The target is a bacterial co-chaperone DjlA N-terminal domain-containing protein: MLSEEKKILLLLHLIIFNYHGLDESERKLLIDLAAKHDAEEELTWAYSMMGNDYYSSHENIHNWFNERIKEIGTEKKLSYLSTVWQASVSKGFISEMEATAMLKIAHNWGIQKELLTLIRKK

The starting design is an 86-residue minibinder: MSRRRRYELPVRINGRDVTLRVELSEEEVDRLLDMSDDEVERYADALADDDSYDEVLDDPGGRALFAIAAMADGALSELRRLRRRR

Computed backbone of the complex, before any changes:
């Protein structure tokens, strides 16, 4: 897996989970995700992009993704968001704010229909 | 105008026990419990439509409605049950 793909994966999980601040189970999930993909350096980088204040970093992170969405095909975009959705399910709790953040990202990437189809399947 | 309260709704998603965390006013709960299955599907379809997307997510209950509509198996039933206790 390329380092940029690892960065996309980890930053995406971090910004969606950190809407209300990360709890202990979410921090563990991120550590485990990074270990699974040999992406510990990319997780450290993702925390540096987020900084201390979610709201002040949000536009910078949004712009970082926007610069790269032209290079990410629809299947890969959907795969990244699907991975976050499955992680949300596996951690045993989902907030409306996490689901909303995921939908807003999907809309910005032009794949909201595909994501909603995937989420609504049982 | 009632304040929003936190609800934790135990549901099943993909064979797993998951807790949905939503904040709803009493008016939003009443609205959700009055929705038919067809209304829930239309709400979920509106989230996919570019023309309706911003209105749905900017509605005061839109995020809660999205969470329930998107994950609908049992969430409304649990909300009815919790309302009876209060």
């Amino acid at each position: 897996m390329l380092s940029e793909e690892k960065k996309i994966l980890l930053l995406l999980h971090l910004i969606i989970f950190n809407y209300h601040g990360l709890d202990e189970s979410e921090r563990k999930l991120l550590i485990d995700l990074a270990a699974k993909h040999d992406a510990e350096e990319e997780l450290t980088w993702a925390y540096s992009m987020m900084g201390n204040d979610y709201y002040s970093s949000h536009e910078n992170i949004h712009n970082w993704f926007n610069e790269r969405i032209k290079e990410i095909g629809t299947e890969k975009k959907l795969s990244y968001l699907s991975t976050v959705w499955q992680a949300s399910v596996s951690k045993g709790f989902i907030s409306e704010m996490e689901a909303t953040a995921m939908l807003k990202i999907a809309h910005n990437w032009g794949i909201q229909k595909e994501l909603l189809t995937l989420i609504r399947k049982k | 105008m009632s304040r929003r309260r936190r609800y934790e709704l135990p549901v099943r998603i993909n064979g797993r026990d998951v807790t949905l965390r939503v904040e709803l006013s009493e008016e939003e709960v009443d609205r959700l419990l009055d929705m038919s299955d067809d209304e829930v599907e239309r709400y979920a379809d509106a989230l996919a439509d570019d023309d309706s997307y911003d209105e749905v997510l900017d509605d005061p209950g839109g995020r809660a409605l999205f969470a329930i509509a998107a994950m609908a198996d049992g969430a409304l039933s649990e909300l009815r049950r919790l309302r009876r206790r209060r």

The site combines an exposed strand, F93 to S95, with helices bearing hydrophobic residues such as W85, L103 and L116 and positive ones such as K104, K113 and R120. The binder pairs its second strand with the target's and sets three helices against the rest. Below, residues numbered 85 and up are the target's, and lower ones are the binder's unless marked. Every structure and binding outcome here comes from computation rather than experiment.

## Round 1: D17V+L57R

Before we order D17V+L57R, does it bind better or worse than the starting design? Neither; predicted binding is about the same. In helix 3, R57 gives up leucine's packing against L103 and K104. On strand 2, V17 loses a faint touch on G92, and R16 leaves V89 and S90. The contacts don't explain why this costs so little. The start remains the running best.

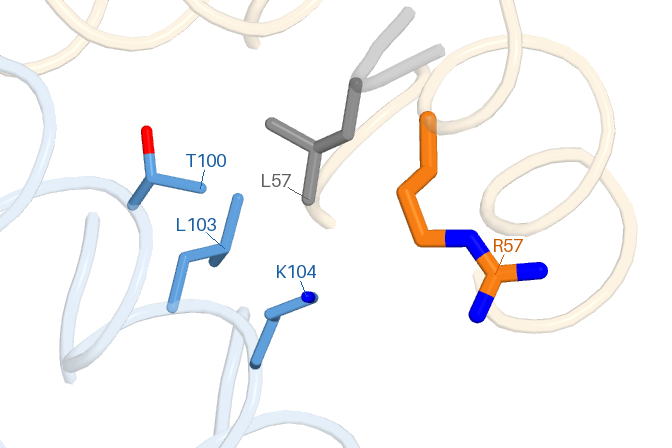
L57R beside target T100, L103 and K104, with the old side chain gray, the new one orange and target residues blue. Throughout, dashed lines are the polar contacts of just the one model drawn; the description keeps to bonds found in a majority of the models.

## Round 2: V22R+L47F

Does V22R+L47F leave binding better or worse? Far worse, in the prediction, and the binder can no longer be placed reliably. V22 on strand 2 normally rests against E96, while L47 in helix 2 grazes L116. A long, charged arginine may disrupt the strand pairing, but there are no trustworthy new contacts to check.

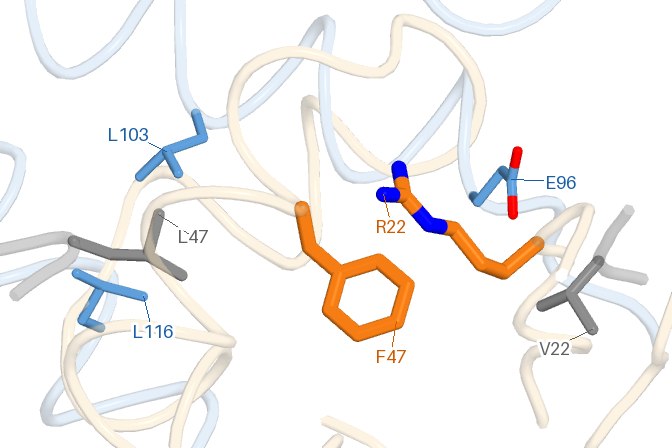
V22R+L47F laid onto the earlier design's pose, with target E96, L103 and L116.

## Round 3: L47D+A70S

Does L47D+A70S hold onto the target as well as before? No, it is predicted to hold less well. D47 grazes K113 instead of L116, and S70 in helix 4 makes only glancing contacts, as alanine does. Target R120 loses its salt bridge to E41 and its packing with A44. Polar groups may be unwelcome near this hydrophobic patch, though either change could be responsible.

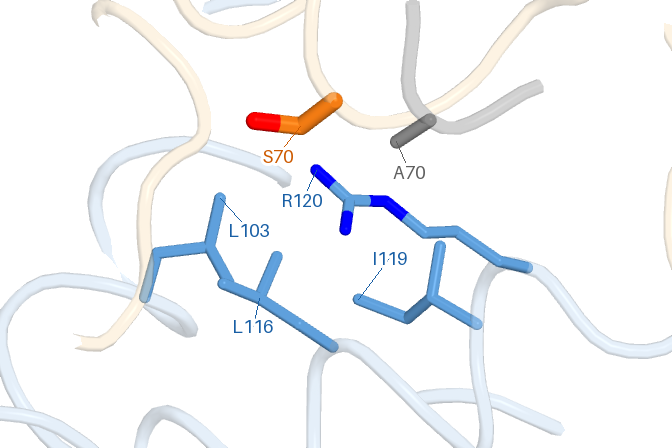
A70S with target L103, L116, I119 and R120.

## Round 4: A44I+L47F

Should A44I+L47F go into affinity maturation? It's optional; modelled binding seems unaffected. Both helix 2 side chains grow without finding new partners: I44 still leans on R120, and F47 only brushes L116. Neither is kept. Tolerance of F47 here points to V22R as the likelier problem in round 2.

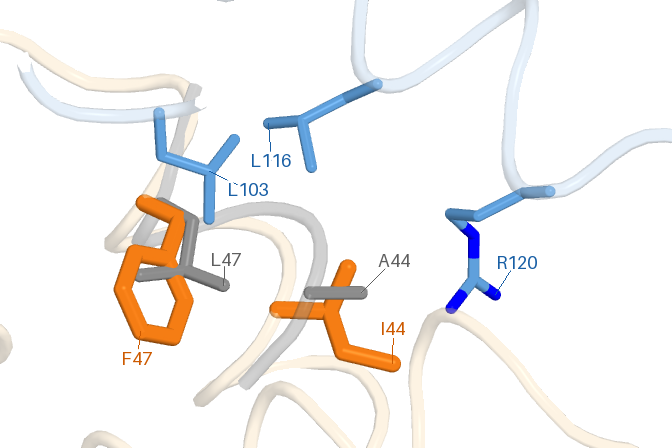
A44I+L47F with target L103, L116 and R120.

## Round 5: T19V+E23N+Y53M

What does T19V+E23N+Y53M do to complex formation? It is predicted to favor it, and this becomes the running best. On strand 2, V19 stops packing against F93 but keeps the backbone hydrogen bonds to G92 and I94, and N23 keeps the one to E96. In helix 3, M53 loses tyrosine's hydrogen bond to the L103 backbone but still lies against L103 and H107. The E41 salt bridge and A44 packing with R120 go too.

Valine suits strands, and flexible methionine may fit the hydrophobic surface more easily, but the contacts don't single out a cause.

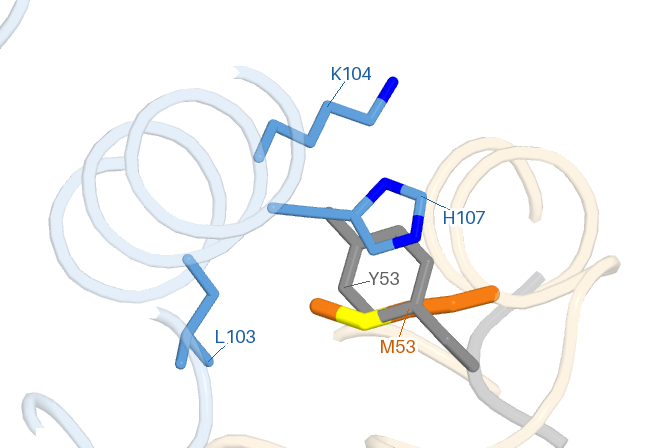
Y53M with target L103, K104 and H107.

## Round 6: A44V+M71D

Is A44V+M71D worse at binding than the running best? No, it is computed to be equivalent. V44 settles against R120, while position 71 in helix 4 trades packing against W85 for a salt bridge to K122. E41 regains its bridge to R120, but D49 and D58 lose theirs to K113 and K104. Gains and losses may cancel, and the pair is set aside.

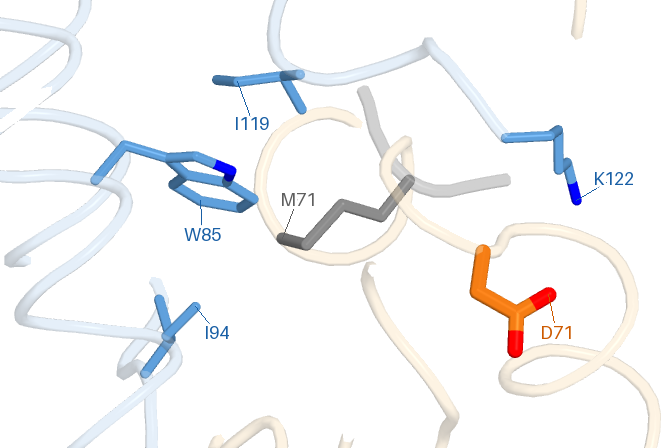
M71D with target W85, I94, I119 and K122.

## Round 7: D58S

If we order D58S, should we expect better or worse binding? Neither; the prediction is about the same. Serine removes helix 3's salt bridge to K104, while N23 gains a hydrogen bond to E96. The bridge looks dispensable, though D58 stays.

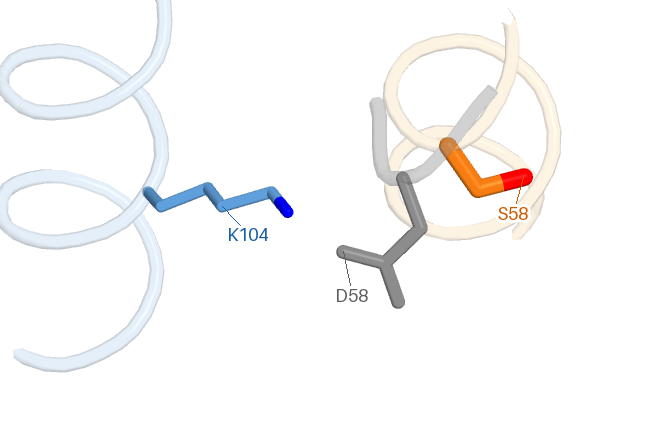
D58S with target K104.

## Round 8: E41Q

Does E41Q leave binding better or worse? Neither; modelled binding looks about equal. In helix 2, glutamine keeps the backbone hydrogen bond to R120 and adds some packing there. A negative charge seems unnecessary here, but with no gain, E41 stays.

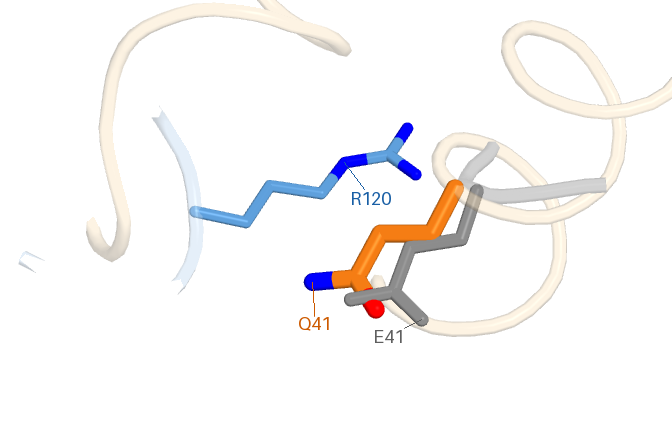
E41Q with target R120.

## Round 9: N14Q

Does N14Q still hold onto the target as well as before? Yes, just as well, by prediction. The longer loop side chain turns a passing touch on Q86 into a hydrogen bond. Meanwhile A48 meets K113 and I13 slips off V89, perhaps evening things out. The change is not kept.

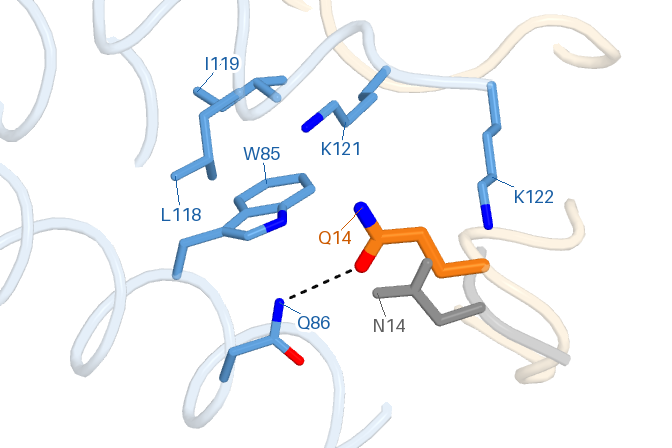
N14Q with target W85, Q86, K121 and K122.

## Round 10: M71D+D73F

Should M71D+D73F go into affinity maturation? No; it is predicted to undermine binding badly. Both helix 4 positions lose steady contact with the target, removing M71's packing against W85 and D73's packing and salt bridge with K122. Unlike in round 6, D71 forms no bridge of its own. Since M71D is tolerated there, suspicion falls on D73F or the combination.

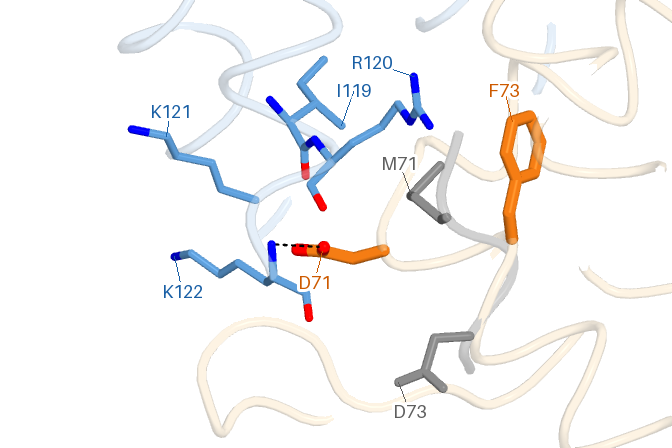
M71D+D73F with target I119, R120, K121 and K122, the old binder laid onto the new pose.

## Round 11: A48V

How does A48V affect complex formation? The complex is predicted to be favored, giving a new running best. Alanine in helix 2 contacts L116 and makes a backbone hydrogen bond to Q112. Valine keeps both and also nestles against L103, Q112 and K113, so its extra methyl groups probably fill spare room. Elsewhere, A44 meets L116 and D54 hydrogen-bonds to H107, while V18 leaves G92.

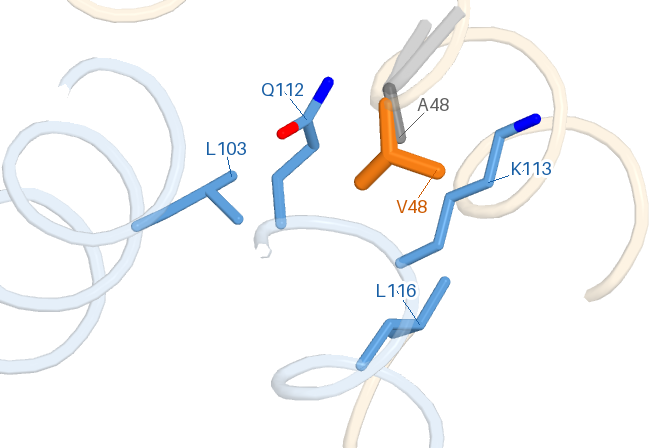
A48V with target L103, Q112, K113 and L116.

## Round 12: L65F

Is L65F worse at binding than the running best? No, the two are equivalent in the model. Neither side chain at this helix 4 position keeps contact with the target, so the ring presumably has nothing to grip. L65 stays.

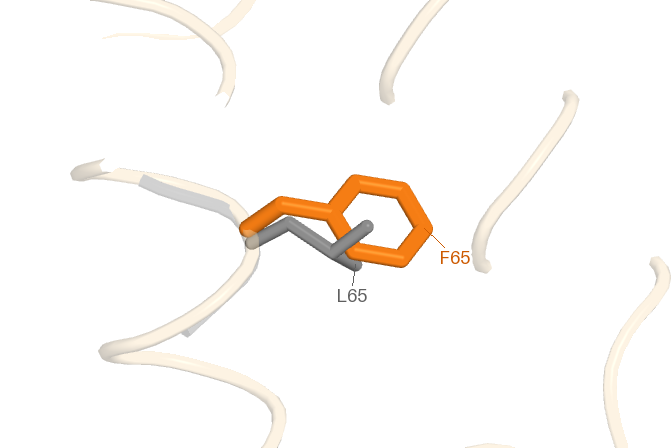
L65F, with no target residue close enough to draw.

## Round 13: R12E+D49G

Before ordering R12E+D49G, do we expect better or worse binding? Neither; it is predicted to be about the same. Position 12 on strand 1 has no lasting target contact with either charge. Glycine in helix 2 gives up the salt bridge to K113, and M53 replaces V48 in packing against Q112. This bridge also seems expendable, but neither change is kept.

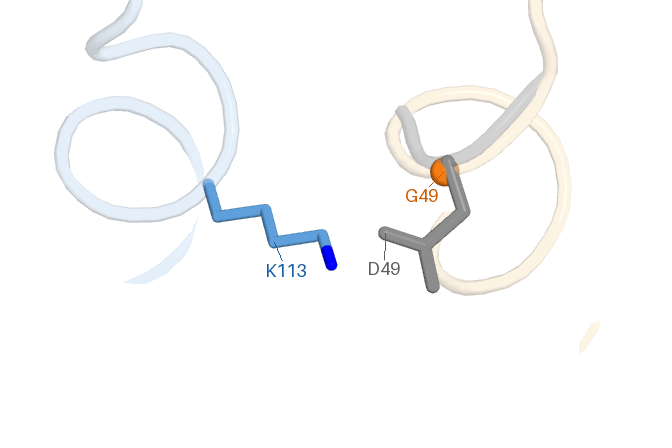
D49G with target K113.

## Round 14: D49E+F66Y

Does D49E+F66Y leave binding better or worse? Better, says the prediction, and both changes join the running best. The longer E49 keeps the salt bridge to K113 and also lies against that lysine. In helix 4, Y66 keeps phenylalanine's contact with L103 and exchanges L116 for A99. Added reach or a better-seated ring could explain the gain, but the two aren't tested separately.

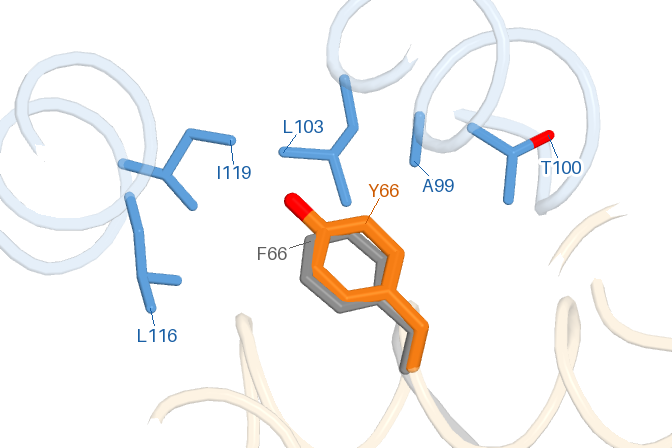
F66Y with target A99, T100, L103, L116 and I119.

## Round 15: V18I+R63E

Does V18I+R63E hold on as well as before? No, its predicted hold is far weaker. On strand 2, I18 keeps valine's partners: V89, G92, F93 and I94. In helix 4, E63 stays against T100 but swaps M97 for E96, putting two negative charges together. Contacts from I13 to V89, E41 to R120 and A44 to L116 also disappear. Repulsion is a plausible cause, though crowding by isoleucine can't be excluded.

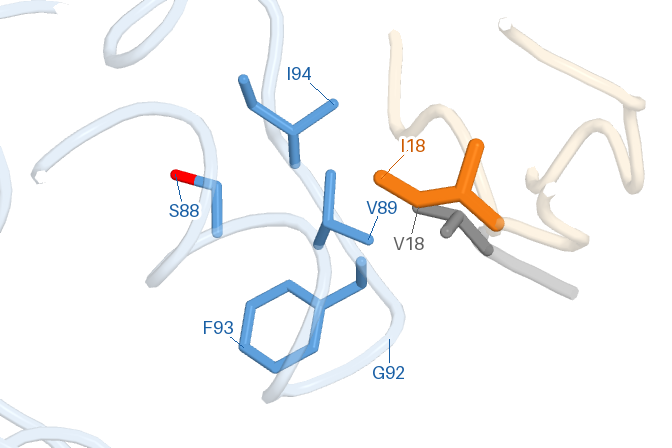
V18I with target S88, V89, G92, F93 and I94.

## Round 16: L57Q

Should L57Q go into affinity maturation? No; computed binding drops sharply. Leucine lies across T100, L103 and K104, whereas glutamine offers only a hydrogen bond to K104. A44 also leaves L116, and D54 loses its bond to H107. Lost hydrophobic packing can't be the whole story, since L57R loses it harmlessly in round 1. The cost may depend on the replacement, or on the surrounding residues, which now include M53.

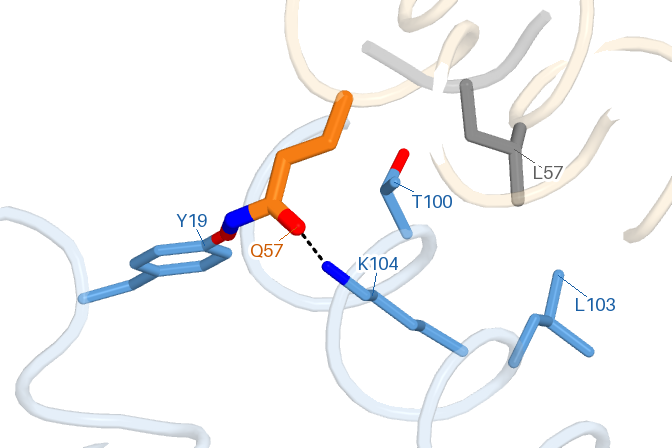
L57Q with the target's Y19, T100, L103 and K104.

## What this target wants

The best design comes from round 14 and carries T19V+E23N+A48V+D49E+Y53M+F66Y. It has a confidently modelled interface and is predicted to bind far better than the start.

Its sequence is: MSRRRRYELPVRINGRDVVLRVNLSEEEVDRLLDMSDDEVERYADALVEDDSMDEVLDDPGGRALYAIAAMADGALSELRRLRRRR

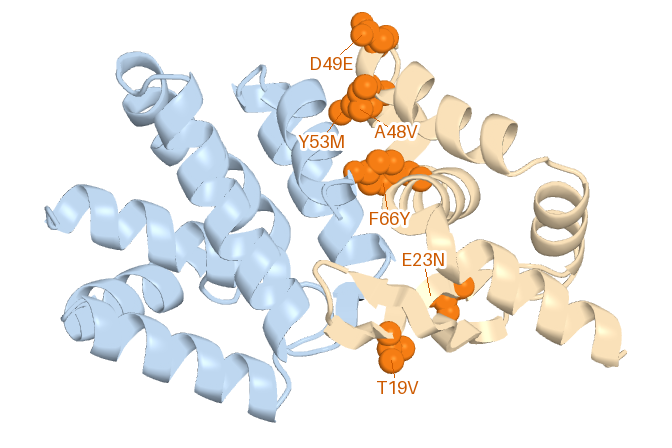
The final complex, with the target pale blue, the binder pale orange and side chains that differ from the start as orange spheres.

The predictions favor a binder strand that pairs with target G92, I94 and E96 through the backbones of V19 and R21, while hydrophobic I13, V18 and M71 cover W85, V89 and I94.

On the target's helices, they favor snug packing around L103 and L116. Valine at binder position 48 is the clearest lesson, being the only gain traced to a single change. Methionine at 53 and tyrosine at 66 arrive in successful combinations, and leucine at 57 is worth keeping beside them. Extra bulk at 44, 47 or 65 brings no predicted benefit.

Acidic E49, D58 and D73 meet the target's lysines, though the bridges from 49 and 58 look optional. The predictions argue against glutamine at 57 and, less certainly because each comes with a second change, against arginine at 22, glutamate at 63, phenylalanine at 73 and the polar pair at 47 and 70.